An arginine projects from a helix of the target, a probable nicotinate-nucleotide adenylyltransferase from the Nitrospinae/Tectomicrobia group, on a surface it shares with tyrosines and acidic side chains. What should a 75-residue minibinder offer such a site?

Target sequence: MRNSRKNQGERLRVGILGGTFNPIHYGHLRSAEEVRKALLLDEIRFVPSALPPHKSQDEVASAADRLEMVRIALEDYPAYVCDPVEVERGGLSYTLDTWEELTRGASDDNNMFFIIGADAFLELGTWHKPKEVLNAVDFAVTLRGNQHSSAYLEALLRVIQEIEPGYCMGKCLKEAEFTDKKRVIKFVPITEVDISATRIRQHIKESYSIRHLLPREVELFIIRRRLYGHSGTVC

Starting binder: SIEELVEEGKEAAKKILPAFASYVKSQLKEMKSAEEIEKFLDKNIKTLMIHGPAFGILEVADELIDFAEEQIAKL

The predicted pose of the binder on its target:
């Protein structure tokens, strides 16, 4: 898919959505679109991971199949791009390594955002080099359900400040800013969608329908490839 | 504020979602096969889940799925 708007030297405003996508589903797609609209992004890059944690064959589709499912799901959406960078690199990927590869040639204009859920973001202190991450990476933190109260956002800021005291809450509690480093963390309320890859895989094992949890073309791919222990029978 | 944005999204959904649902139901009523109904439903669920207004899309999706099942049962 061509990004013709940026061939002329302008910087794209881009969201980076990392994940295993095992499989990709409507929860992923909905979160991406709500962030895209909220931050006026030109593009969302879906970045499948190369090596998920140790799991059985029935629990993890191959990197090639996960990439293909993402490509299938994103077909017909020119604003969405599947980026194979982590799969092609192989091995463990750290956020800083992926960020550096994707931002090559980028400026300090806050035009790239790492998209992450609030629960996962709260675990940032356990990441590789978390202070360096907060100094180098701009974030879009998605908030679902009751995660959008002023009290919740202020608690988030306190966790951020334990790692990097330079962050302060911005106007209207929409973001946290680290002005000295020109960094920003955007807080984005999203539609709460109760769809997870784990529940989809469990439905397949139990021979329950996965219809309408993900795009039909991805469902047909899962059936055709017999992923996650699927019998291969089209219903 | 974030809270204000959430409430604005809920109000917008109250205007948009009934019209979308009404349109999809009107089209489903005219369809003559389960395959036709299922293909149209799948397309519109995808549109709703990706491009629909914030808040309320899950309830509308469930409503449309139930309605499509009722139409199939009448065939």
């Amino acid at each position: 898919m061509r990004n013709s708007r940026k061939n002329q030297g302008e910087r794209l405003r881009v969201g980076i959505l990392g994940g295993t996508f095992n499989p990709i589903h409507y929860g992923h797609l909905r979160s991406a679109e709500e962030v895209r609209k909220a931050l006026l992004l030109d593009e969302i890059r879906f970045v499948p991971s190369a090596l998920p944690p140790h799991k059985s064959q029935d629990e993890v589709a191959s990197a090639a199949d996960r990439l293909e499912m993402v490509r299938i799901a994103l077909e017909d959406y020119p604003a969405y791009v599947c980026d194979p960078v982590e799969v092609e690199r192989g091995g463990l990927s750290y956020t800083l390594d992926t960020w550096e590869e994707l931002t090559r040639g980028a400026s300090d204009d806050n035009n790239m955002f790492f998209i992450i859920g609030a629960d996962a973001f709260l675990e940032l202190g356990t990441w590789h080099k978390p202070k360096e991450v907060l100094n180098a990476v701009d974030f879009a933190v998605t908030l679902r359900g009751n995660q959008h109260s002023s009290a919740y956002l202020e608690a988030l800021l306190r966790v951020i400040q334990e790692i990097e005291p330079g962050y302060c809450m911005g106007k209207c509690l929409k973001e946290a800013e680290f002005t000295d480093k020109k960094r920003v963390i955007k807080f984005v309320p999203i539609t709460e969608v109760d769809i997870s890859a784990t529940r989809i895989r469990q439905h397949i094992k139990e021979s329950y329908s996965i219809r309408h949890l993900l795009p039909r073309e991805v469902e047909l791919f899962i059936i055709r490839r017999r992923l996650y222990g699927h019998s291969g029978t089209v219903c | 504020s974030i809270e204000e944005l959430v409430e604005e999204g809920k109000e917008a959904a109250k205007k948009i979602l009934p019209a979308f649902a009404s349109y999809v139901k009107s089209q489903l009523k005219e369809m003559k096969s389960a395959e036709e109904i299922e293909k149209f439903l799948d397309k519109n669920i995808k549109t709703l889940m990706i491009h629909g207004p914030a808040f309320g899309i899950l309830e509308v999706a469930d409503e449309l799925i139930d309605f499509a099942e009722e139409q199939i049962a009448k065939l």

Every structure here, like every gain, loss or lack of change, is estimated by computation rather than measured. Each variant is built from and compared with the reference, the best design up to that point.

## Position 47

What does Thr47Ala do in the binder's third helix? The starting design cannot be placed reliably on the target, so the threonine has no assignable partners.

Predicted binding is far stronger, and this variant becomes the reference. Ala47 makes no lasting target contact. The benefit may be internal, since alanine suits a helix better than β-branched threonine does.

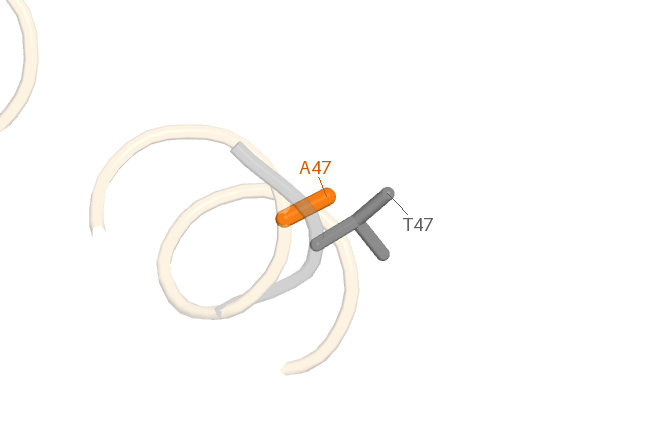
Thr47Ala, with the old side chain gray and the new one orange; target residues, blue elsewhere, are too distant to appear. These views use one predicted model apiece and draw its polar contacts as dashes; some don't hold up in repeat predictions, and the text doesn't count them.

## Position 51

Binder His51, in helix 3, rests against target Glu33. Can the smaller polar side chain of His51Asn stand in?

The replacement is predicted to be tolerated, and the reference stays. Asn51 only grazes target Arg30, Glu33, Lys37 and Tyr77. The binder shifts, losing salt bridges to target Arg211 and Asp76, while new contacts near its N-terminus perhaps compensate.

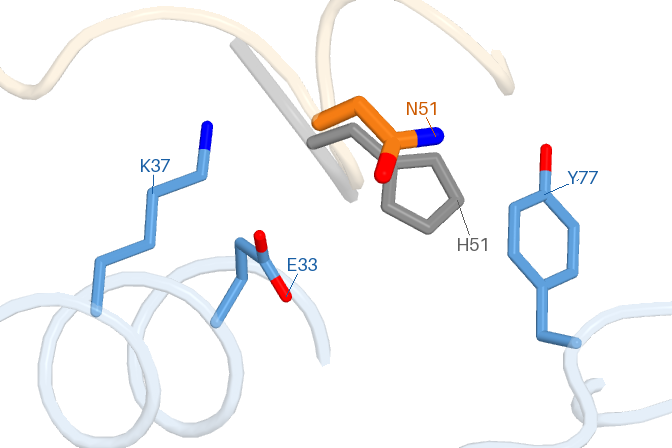
His51Asn near target Glu33, Lys37 and Tyr77, with the old binder overlaid on the new pose.

## Positions 42 and 50

In helix 3, binder Asp42 pairs with target Arg211 and touches Arg216, while binder Ile50 lies against target Leu29, Glu33 and Tyr77. What follows from Asp42Met + Ile50Val?

This variant is predicted to bind far worse and has no dependable placement. Removing a charge partner and shortening a hydrophobic side chain could each be costly, but their effects cannot be separated.

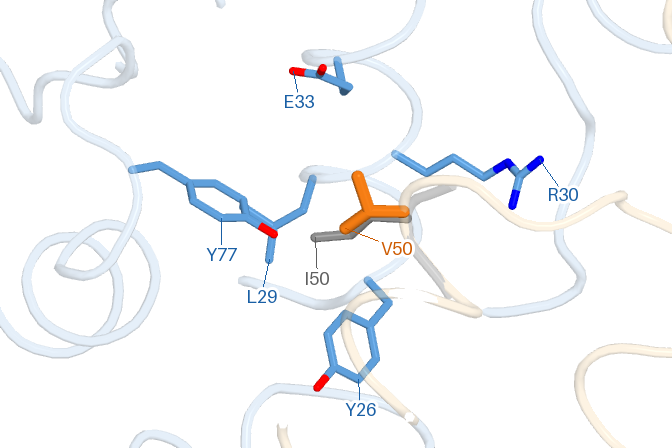
Ile50Val, superimposed on the earlier pose, with target Tyr26, Leu29, Arg30, Glu33 and Tyr77.

## Position 62

Binder Asp62, in helix 4, leans on target His212 and hydrogen-bonds to it. Does the extra methylene of Asp62Glu matter?

It is predicted to be advantageous, and Glu62 joins the reference. The same interactions with His212 persist, and binder Ile2 now meets target His148. The longer acid may reach the histidine with less strain.

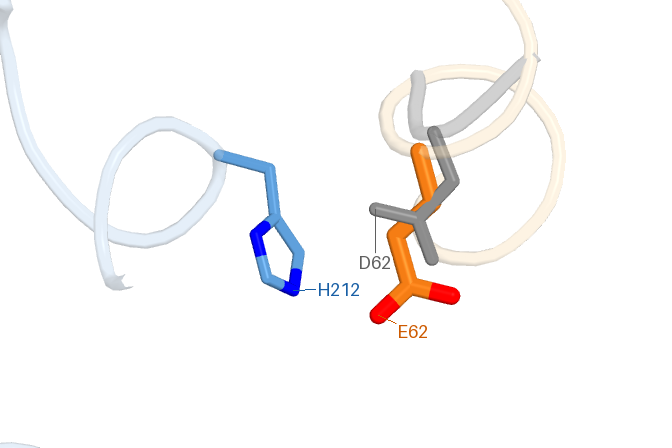
Asp62Glu beside target His212.

## Positions 41 and 61

How does Leu41Met + Ala61Pro fare? Binder Leu41, in helix 3, just brushes target Arg211, as binder Ala61, in helix 4, does target His212.

The pair is inferior by the score. Neither new residue holds a target contact. Despite gains elsewhere, salt bridges to target Arg211 and Asp76 go, along with a backbone hydrogen bond to Arg30. Proline may distort helix 4, though the methionine could also contribute.

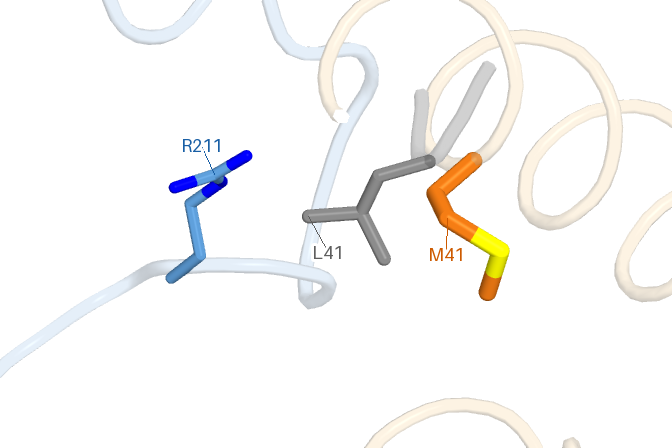
Leu41Met beside target Arg211.

## Position 41

What if binder Leu41, at the fringe of target Arg211, changes alone, as Leu41His?

Predicted binding is much weaker. His41 still skims Arg211, but binder Glu38 and Lys46 lose their salt bridges as other contacts form. Leucine probably supports the binder's own packing in a way a polar ring cannot.

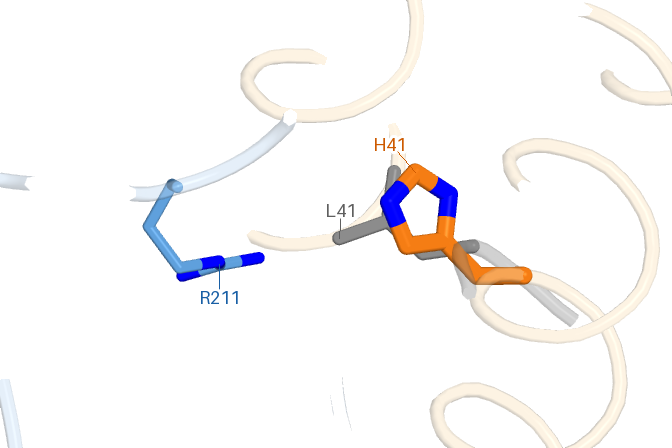
Leu41His beside target Arg211.

## Positions 38 and 46

Along helix 3, binder Glu38 forms a salt bridge with target Arg211. Binder Lys46 forms another with target Asp76 while lying across Tyr26 and Tyr77. Where does Glu38Thr + Lys46Met lead?

The variant is expected to be a weaker binder. Thr38 hardly reaches Arg211, which gains binder Glu69 as a partner. Met46 keeps the tyrosines and adds target Pro215. Lost charge pairing is a plausible cost, but this variant cannot assign it to either position.

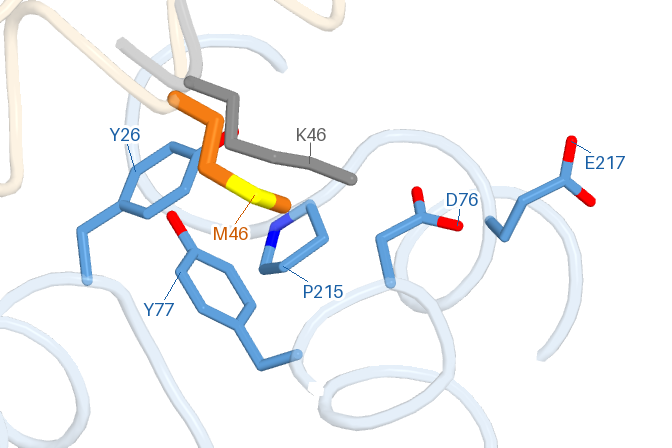
Lys46Met among target Tyr26, Asp76, Tyr77, Pro215 and Glu217.

## Position 51 again

Binder His51 still sits against target Glu33 in the reference. How does a hydrophobic replacement, His51Leu, compare?

It is predicted to be severely damaging, leaving no trustworthy binding arrangement. Since asparagine is tolerated, this charged neighbourhood seems to need polarity more than it needs a ring.

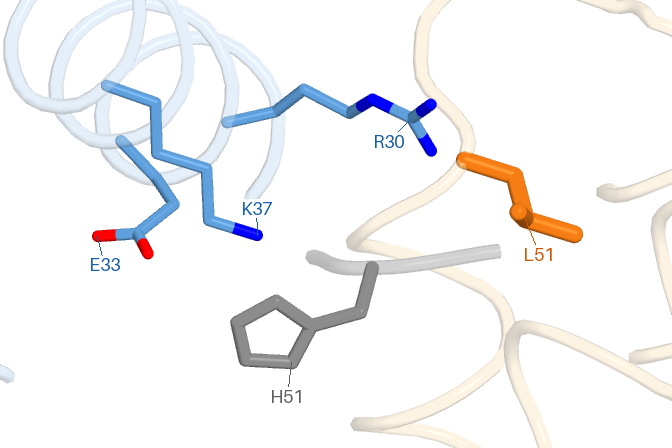
His51Leu, superimposed on the earlier pose, with target Arg30, Glu33 and Lys37.

## Position 52

Binder Gly52, in the loop after helix 3, hydrogen-bonds through its backbone to target Arg30. What happens when Gly52Asp adds an acid?

The variant is far inferior by the score, and its position on the target becomes uncertain. An acid might seem a natural partner for arginine, but this turn probably lacks room for a side chain or needs backbone angles that favor glycine.

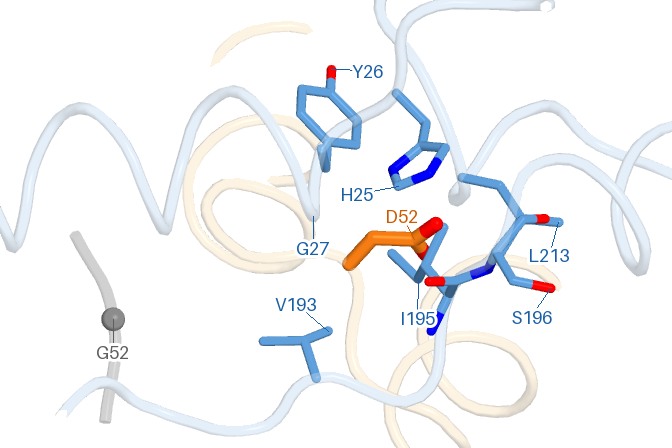
Gly52Asp, superimposed on the earlier pose, with target His25, Tyr26, Gly27, Val193, Ile195, Ser196 and Leu213.

## Position 54

In the same loop, binder Ala54 lightly brushes target Arg30 and Thr191. What does removing its methyl group, Ala54Gly, do?

Predicted binding is about the same, so the reference keeps alanine. Gly54 stays marginally in touch with the same residues, while contacts elsewhere come and go. The methyl group apparently contributes little.

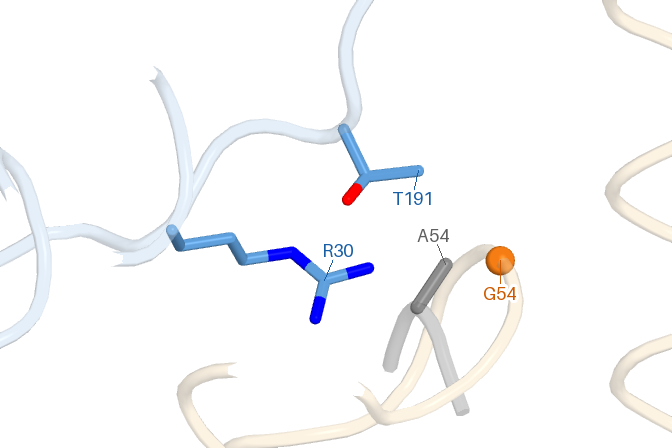
Ala54Gly near target Arg30 and Thr191.

## Position 58

Binder Leu58, in helix 4, nestles against target Asp194 and Ile195. Does Leu58Val serve the same purpose?

This variant is predicted to bind worse. Val58 has no persistent target contact, and binder Glu38 loses its salt bridge to target Arg211. Valine is probably too short to reach the target loop.

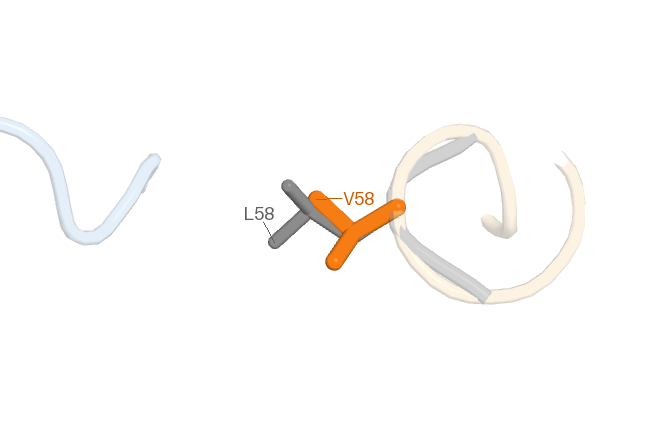
Leu58Val, with the old binder overlaid on the new pose and no target residue near enough to draw.

## Position 2

Binder Ile2, in helix 1, touches target His148. What comes of making it small and polar with Ile2Ser?

The variant is roughly level by the score, and the reference stands. Ser2 has no regular partner on the target, which suggests that the His148 contact is dispensable.

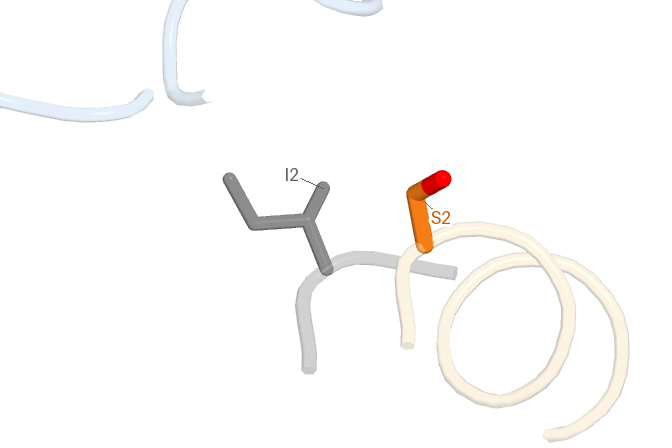
Ile2Ser, with the old binder overlaid on the new pose and no target residue in range.

## Position 48

What about Leu48Gln, in helix 3, where the binder's leucine makes only glancing contact with target Arg30?

A much weaker binder is expected, and no convincing complex emerges. So faint a contact does not explain the drop. Leucine may instead help hold the binder's hydrophobic core together, where an amide would fit poorly.

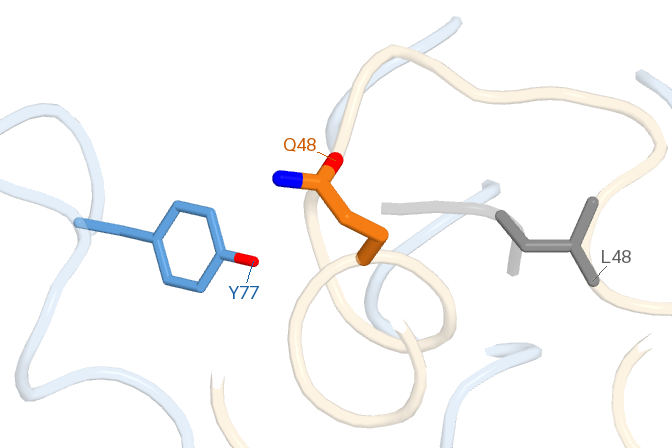
Leu48Gln, superimposed on the earlier pose, with target Tyr77.

## Position 46

What does Lys46Met do on its own? Recall that the binder's lysine spans target Tyr26 and Tyr77 and pairs with Asp76.

Predicted binding is weaker. Met46 touches the tyrosines and target Pro215 but cannot form the salt bridge, and the added packing apparently falls short of repaying that loss. This replacement could account for the earlier decline with Glu38Thr + Lys46Met.

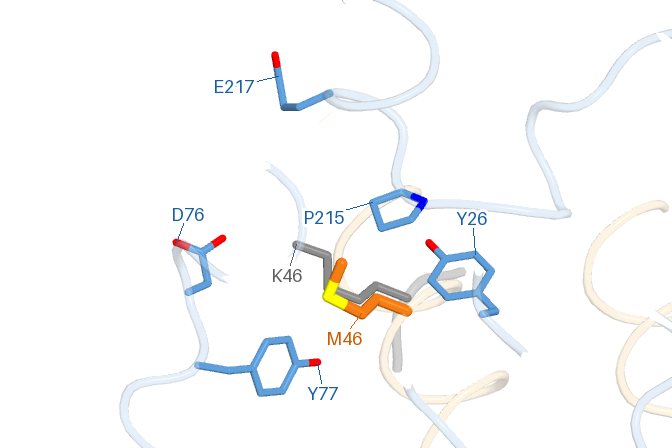
Lys46Met with target Tyr26, Asp76, Tyr77, Pro215 and Glu217.

## Position 46 again

And if Lys46Phe puts a ring where the binder's lysine meets target Tyr26, Tyr77 and Asp76?

That is predicted to be tolerated, with lysine remaining in the reference. Phe46 keeps the tyrosine contacts without the salt bridge, so the charge is not indispensable. Aromatic packing may compensate where methionine's flexible chain does not.

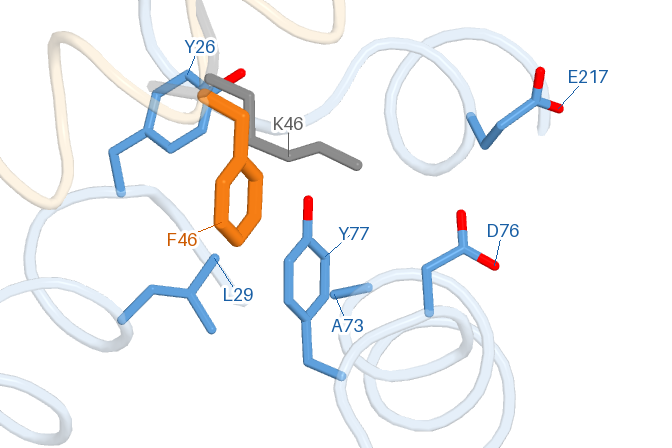
Lys46Phe among target Tyr26, Leu29, Ala73, Asp76, Tyr77 and Glu217.

## Positions 12 and 57

Binder Ala12, in helix 2, has no consistent target contact, and binder Ile57, in helix 4, scarcely meets target Arg30. How does Ala12Glu + Ile57Glu turn out?

Predicted binding is essentially unchanged, and neither replacement is kept. Glu12 finds no partner and Glu57 only grazes target Val193, while binder His51 gains a hydrogen bond to target Tyr77. Both acids can probably remain exposed to water.

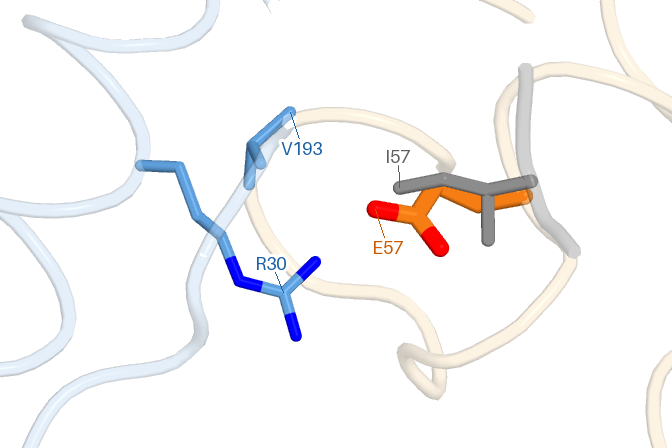
Ile57Glu near target Arg30 and Val193.

## Positions 2 and 38

Binder Ile2 rests on target His148, and binder Glu38 pairs with target Arg211. What is the effect of Ile2Glu + Glu38Asp?

The variant is superior by the score and becomes the reference. Glu2 makes no lasting target contact, Asp38 retains the salt bridge, and binder Ala61 settles against target His212. A shorter acid might hold Arg211 more closely, or glutamate might stabilize the start of helix 1, but neither replacement is tested alone.

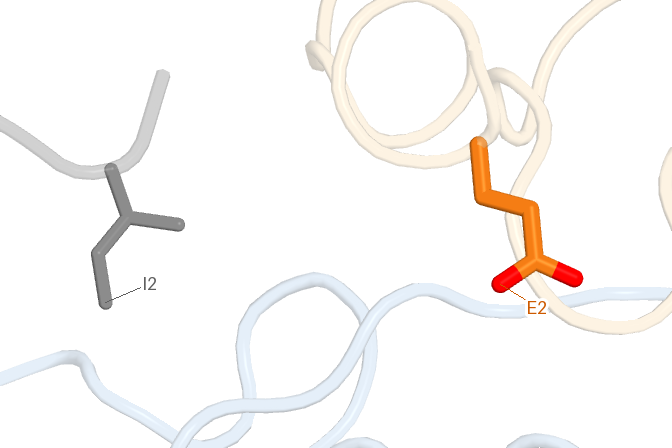
Ile2Glu, with the old binder overlaid on the new pose and no target residue close enough to show.

## What the target wants

The best design overall carries Ile2Glu + Glu38Asp + Thr47Ala + Asp62Glu and is predicted to bind far better than the start, with a confidently modelled interface.

Its sequence: SEEELVEEGKEAAKKILPAFASYVKSQLKEMKSAEEIDKFLDKNIKALMIHGPAFGILEVAEELIDFAEEQIAKL

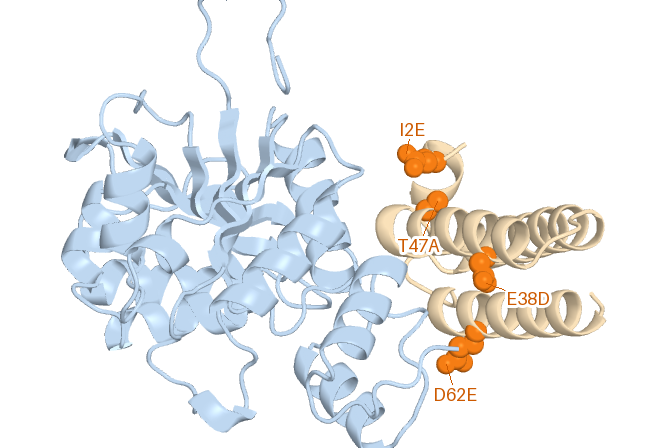
The whole final complex, with the target pale blue, the binder pale orange and side chains that differ from the start as orange spheres.

On binder helix 3, the predictions favor acids at 38 and 42 facing target Arg211, and lysine or phenylalanine at 46 against target Tyr26 and Tyr77. Binder Met49 and Ile50 supply hydrophobic packing around target Tyr26, while position 51, beside target Glu33, does best with a polar side chain. Target Arg30 is held by the backbone of binder Met49 and Gly52.

On helix 4, the favored design sets Ile57 and Leu58 against the target loop from Val193 to Ile195, with leucine's reach apparently mattering and position 57 more permissive. Binder Ala61, Glu62 and Ile65 gather around target His212, with glutamate preferred to aspartate at 62.

Behind the interface, the predictions favor alanine at binder position 47 and leucines at 41 and 48, although these make little or no target contact. They argue against polar replacements for those leucines, methionine at 46, leucine at 51, aspartate at 52 and valine at 58. Proline at 61, methionine at 42 and valine at 50 also merit caution, though each is seen only in a pair.